# Mutating a minibinder against a Hydrobacter penzbergensis response regulator

The target is a response regulator receiver domain-containing protein from Hydrobacter penzbergensis.

Target sequence: MTVNILIADDDEVMLQIIRSVLSRGKGFQLFIARNGKEAIQIKEKNKIDLVITDLMMPYANGFEVISAFRRDPETAGVPVVIVSSIGNEEAVIEGFKLGADDFIQKPIQVGEFMSRINRLLAKSSTNLP

Starting binder sequence: PSEEDKKLNALAQMQERRKEKAEAELKEKYPNMDPESFERLKARAIQQIEQKFLKIFKALFQQ

This is the structural model for those sequences.
Amino acid sequence: MTVNILIADDDEVMLQIIRSVLSRGKGFQLFIARNGKEAIQIKEKNKIDLVITDLMMPYANGFEVISAFRRDPETAGVPVVIVSSIGNEEAVIEGFKLGADDFIQKPIQVGEFMSRINRLLAKSSTNLP
Amino acid sequence: PSEEDKKLNALAQMQERRKEKAEAELKEKYPNMDPESFERLKARAIQQIEQKFLKIFKALFQQ
């Protein structure tokens, strides 16, 4: 059974780190978006089980990504994690108001990152009959 | 944590520190620049930093 994870961030190093870490396990399929518009297109074409999004991206930003998932009944329950740099507290608060479930501060630490992702996926799993 | 995890964490930390340092250096050099112009200048510096660190990532993990 494949867990589909959407990663939306224009920081290529961050994307490569996240890809490297998540590719270790079996059962993850990764969808990479470098801006919010790509993320929304991927959402429309694929079943997504978890979203990791930065907030400041060109075209459609992370707030648009969160809103798009929450507005659609088919994706309204998908866990959304914000990844953000120090100094973006107002933006992170706004992301939580739009429906984000968690926040990870850059620089990511692999152990903490994996622990938070696994917790969110476990909560989604226990919410299914 | 594995040796790979330690390298990944260090790389992420070094990139963020370099971005913070670059912003601080730009603020010191251009303390009166309007915010819109400053953000564009910062974005260019950040892009150059990300390109450098992507090369380091590839050298460490894609041999």

Every structure and outcome here is computed, and none is measured in the lab.

## Step 1: Q15R

If Q15R were the only change to the starting binder, would predicted binding stay the same? No, it would drop sharply. Q15, on the binder's first helix, hydrogen-bonds to target D11 and rests against target V13. With arginine, no reliable bound structure emerges. Its charge should suit an aspartate, so its length may be the problem. The start remains the working design.

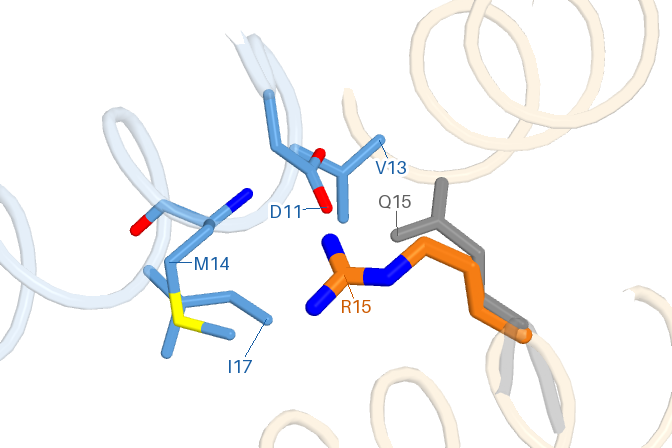
Q15R overlaid on the earlier pose near target D11 and V13, with the old side chain gray, the new one orange and target residues blue. Each close-up shows one of several predicted models, with close polar atoms joined by dashes; some don't hold up in repeat predictions, and the text doesn't count them.

## Step 2: L8D

How would a binder carrying L8D fare against the target? Likely far worse than the working design. L8, on the first helix, nestles against target I17 and V110, and the variant has no dependable placement. Burying a charge against these hydrophobic side chains is probably costly, so L8 stays.

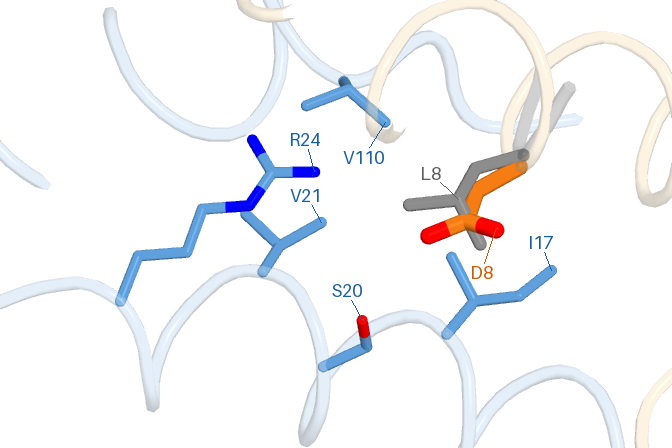
L8D overlaid on the earlier pose, by target I17 and V110.

## Step 3: D5P, L11T and Q13T

Is the D5P, L11T, Q13T variant a weaker or stronger partner? Much weaker, the prediction suggests. In the working design, D5 forms a salt bridge with target R24 and touches target V110, while L11 meets target V13 and Q13 meets target P107. The variant finds no convincing fit and is dropped. Proline removes a charge, and both proline and threonine can weaken a helix, but no single mutation can be blamed.

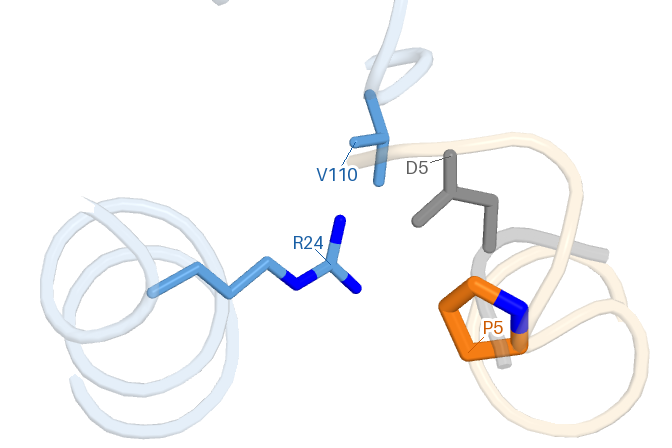
D5P overlaid on the earlier pose, by target R24 and V110.

## Step 4: E4A, N9R and K19E

Would E4A, N9R and K19E make a stronger or weaker candidate? A far weaker one, as modelled, and all are discarded. On the first helix, E4 reaches target S20 and R24, N9 hydrogen-bonds to the backbone of target V110, and K19 pairs with target D11. The variant's placement is uncertain. Arginine may crowd that backbone, or E19 may repel target D11, but these effects can't be separated.

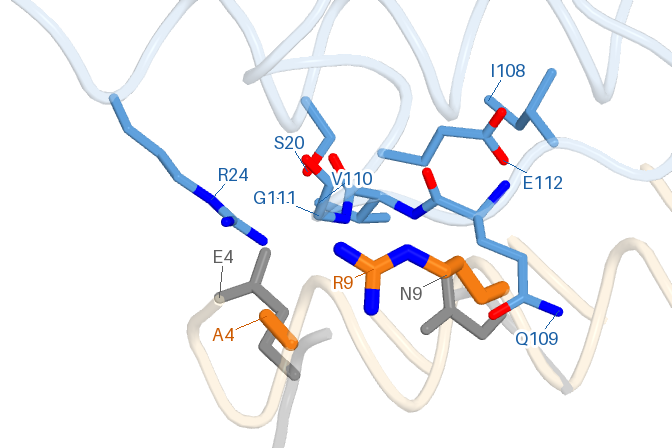
N9R and E4A overlaid on the earlier pose, by target S20, R24, Q109 and V110.

## Step 5: E50R

Is there any binding benefit from E50R? Yes, a large predicted benefit. E50, on the second helix, holds a negative charge against target D11. Arginine forms salt bridges with both target D10 and D11, plausibly turning repulsion into attraction at this acidic loop. E50R joins the working design.

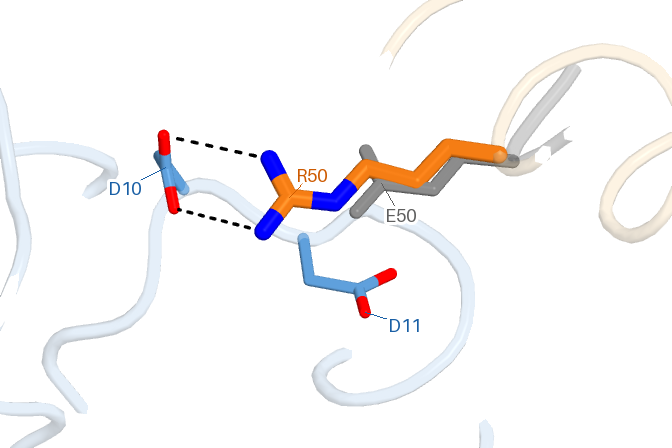
E50R beside target D10 and D11.

## Step 6: D5A

With D5A, would the complex be more or less stable? Much less stable, by prediction. Alanine cannot keep D5's salt bridge to target R24 and offers less surface to target V110, and the binder no longer settles into a trustworthy position. Since alanine suits helices, the lost contacts are the likelier cause. D5 stays.

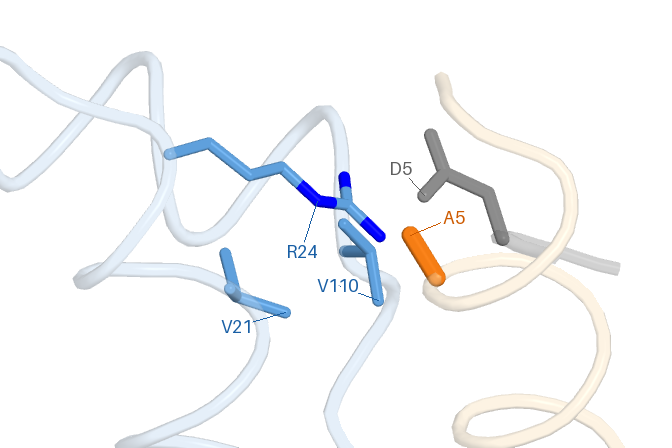
D5A overlaid on the earlier pose, by target R24 and V110.

## Step 7: E4D

If E4D were the only difference, would predicted binding hold steady? Yes, it would. E4 hydrogen-bonds to target S20 and forms a salt bridge with target R24, whereas the shorter aspartate only grazes R24. Those bonds seem dispensable, but with nothing gained, E4 remains.

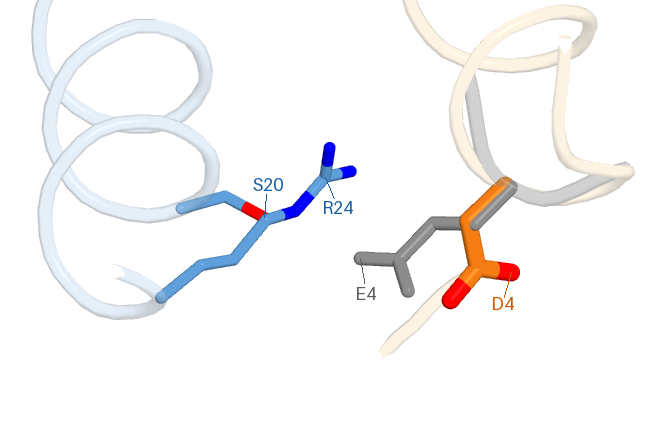
E4D beside target S20 and R24.

## Step 8: E16Q, S37E and Q63N

How would the binder fare with E16Q, S37E and Q63N? Likely on par with the working design, which stays unchanged. On the first helix, glutamine keeps E16's hydrogen bond to target S85 and its contact with target P107. It removes a like charge near target D11 but loses touch with target K106, changes that may offset each other. Binder positions 37 and 63 make no lasting target contact in either version.

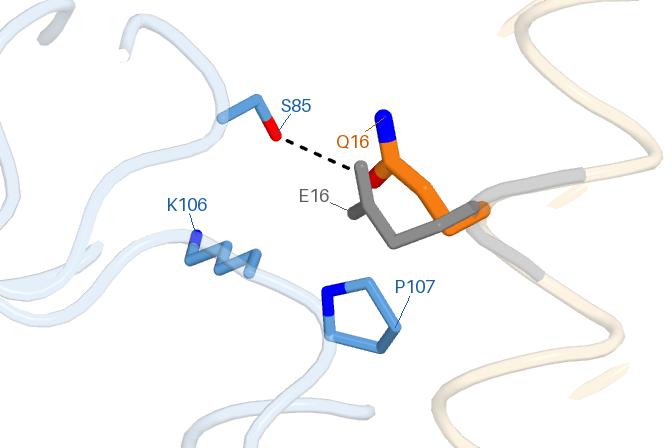
E16Q beside target S85, K106 and P107.

## Step 9: L8A

Is the L8A variant a weaker or stronger partner? Far weaker, it appears from the prediction, which yields no credible complex. Alanine is uncharged but probably too small to cover target I17 and V110. Together with L8D, this suggests the spot needs hydrophobic bulk, and leucine is retained.

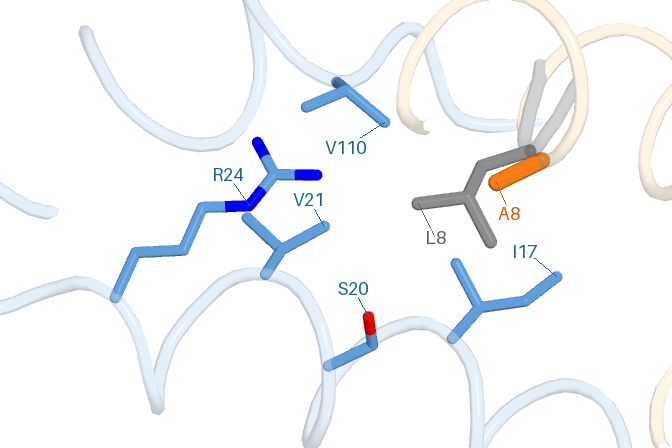
L8A overlaid on the earlier pose, by target I17 and V110.

## Step 10: Q15H

Would Q15H make a stronger or weaker candidate? Stronger, as computed. Histidine keeps the contact with target V13, although the hydrogen bonds from binder position 15 to target D11 and from binder E4 to target S20 disappear. Meanwhile, binder R50 and L54 close in on V13, and binder L11 meets target I17. The compact ring may allow snugger packing where arginine did not. Q15H is carried forward.

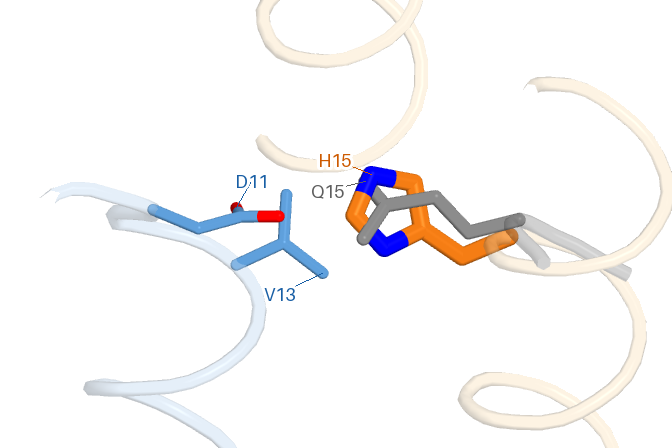
Q15H beside target D11 and V13.

## Step 11: E16W

Does E16W bring any binding benefit? None: it is a predicted liability. Tryptophan still lies against target K106 and P107 and removes the like charge near target D11, but it loses the hydrogen bond to target S85. Glutamine kept that bond, so a polar group of modest size seems to suit this position. E16 stays.

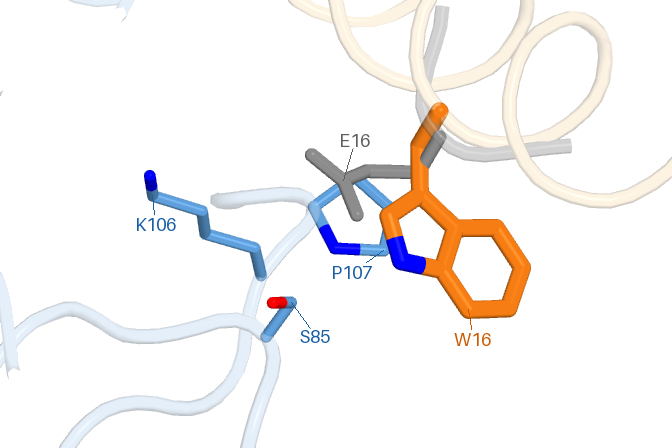
E16W beside target S85, K106 and P107.

## Step 12: A10E

Would A10E leave the complex more or less stable? About equally stable, in the prediction. Neither residue at this first-helix position keeps contact with the target. Binder N9 gains a hydrogen bond to target Q109 without evident benefit, and A10 is kept.

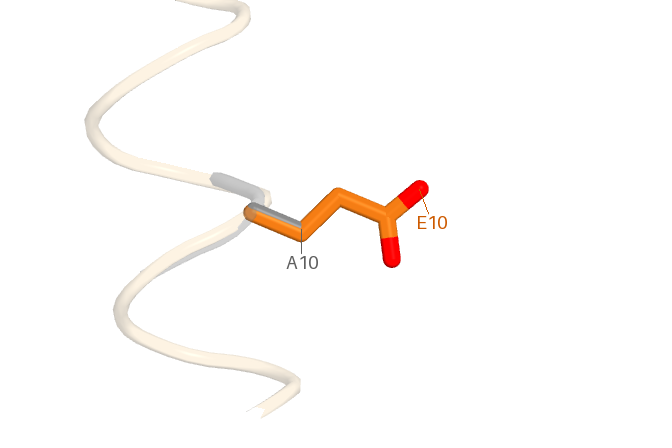
A10E, with no target residue close enough to draw.

## Step 13: Q62V

With Q62V alone, would predicted binding remain the same? Yes. Q62, in the binder's tail, only brushes target Q16, and valine loses even that, so there is probably little at stake. The bond from binder N9 to target Q109 appears here too, but the working design is unchanged.

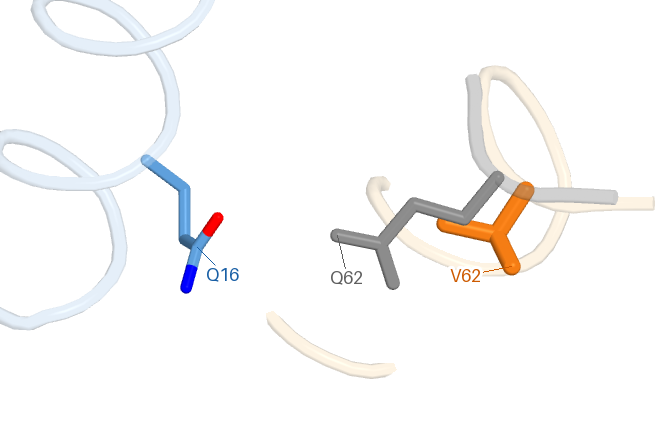
Q62V near target Q16.

## Step 14: E4K

How would a binder with E4K fare? Likely level with the working design. Lysine gives up the salt bridge to target R24 and hydrogen-bonds to target S20 instead. Even a charge reversal is tolerated, suggesting that position 4 matters much less than neighboring D5. E4K is not adopted.

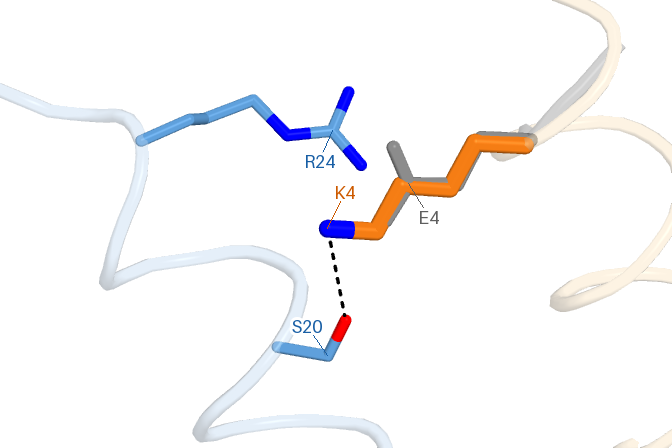
E4K beside target S20 and R24.

## Step 15: Q13A, Q48K and F53N

Is the Q13A, Q48K, F53N variant a weaker or stronger partner? Stronger, by prediction, and all three enter the working design. A13 still touches target P107. On the second helix, N53 takes over F53's contact with target V13, and position 48 stays clear of the target.

Elsewhere, binder L8 gains target S20 and H15 gains target D11. Binder E16 no longer sits close to D11, while R50 and L54 let go of V13. Smaller side chains may let the helices reseat, though no one mutation can take the credit.

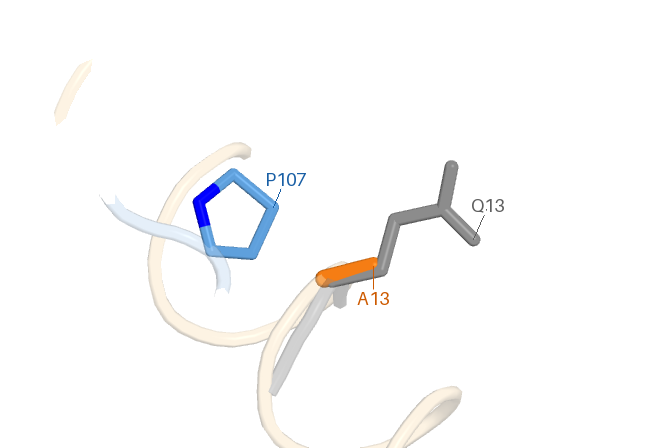
Q13A beside target P107.

## Step 16: L8F, R50Y and L54V

Would L8F, R50Y and L54V make a stronger or weaker candidate? Much weaker, as modelled, so none is kept. F8 holds target I17 and S20 but trades V110 for V21. Y50 touches target E12 and forfeits the salt bridges to target D10 and D11. V54 only skims E12, where leucine sat firmly, and binder E16 again approaches D11. Given step 5, losing arginine is a likely contributor, although the other mutations may share the blame.

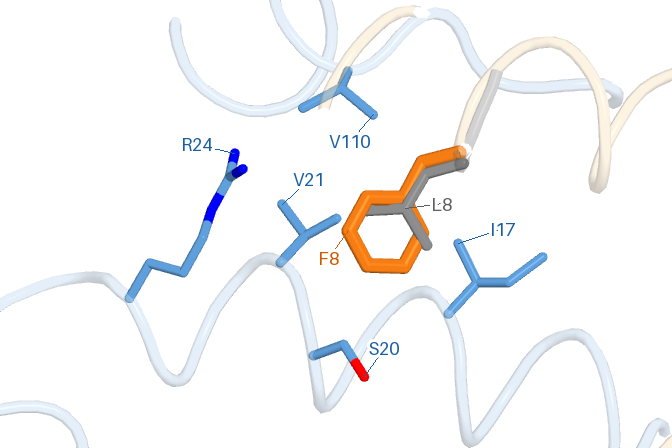
L8F among target I17, S20, V21 and V110.

## Step 17: E16Q

Is there any binding benefit from E16Q on its own? No predicted benefit, and no harm. Glutamine preserves the hydrogen bond to target S85 and the contacts with target K106 and P107, so the charge appears unnecessary. E16 remains.

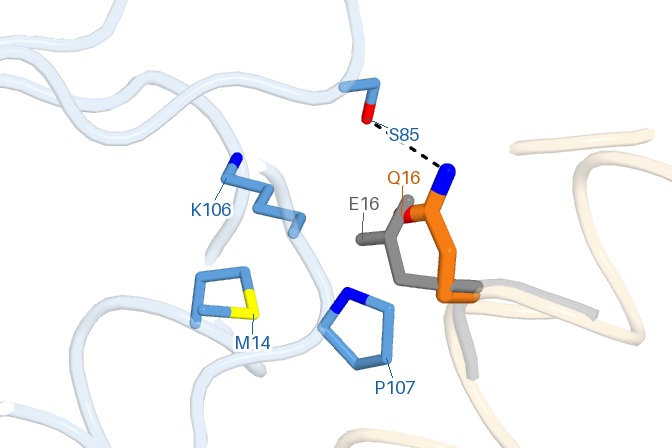
E16Q beside target S85, K106 and P107.

## The resulting design

The best design comes from step 15 and carries Q13A, Q15H, Q48K, E50R and F53N. It is predicted to bind far better than the start, with a confidently modelled interface.

Final sequence: PSEEDKKLNALAAMHERRKEKAEAELKEKYPNMDPESFERLKARAIQKIRQKNLKIFKALFQQ

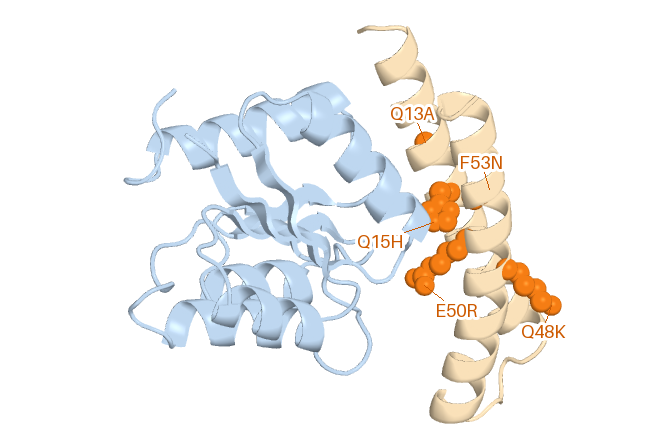
The whole final complex, with the target pale blue, the binder pale orange and side chains that differ from the start as orange spheres.

## What this target wants

The predictions favor positive charge facing the target's acidic D10 and D11. Arginine at binder position 50 is the clearest gain, and binder K19 also pairs with D11. Histidine is preferred at binder position 15, where in the final model it lies against target V13 and M14 and hydrogen-bonds to D11.

They also favor leucine at binder position 8, covering target I17 and V110, and aspartate at position 5, paired with target R24. Binder position 16 suits glutamate or glutamine, both of which reach target S85. Binder N9, L11, L54 and F57 add contacts, though none is changed alone, and A13 and N53 are supported only as part of a group. Binder positions 4, 10 and 62 tolerate the substitutions tried.

The predictions argue against an acid at binder position 50, alanine or aspartate at 8, losing the aspartate at 5, arginine at 15 and tryptophan at 16.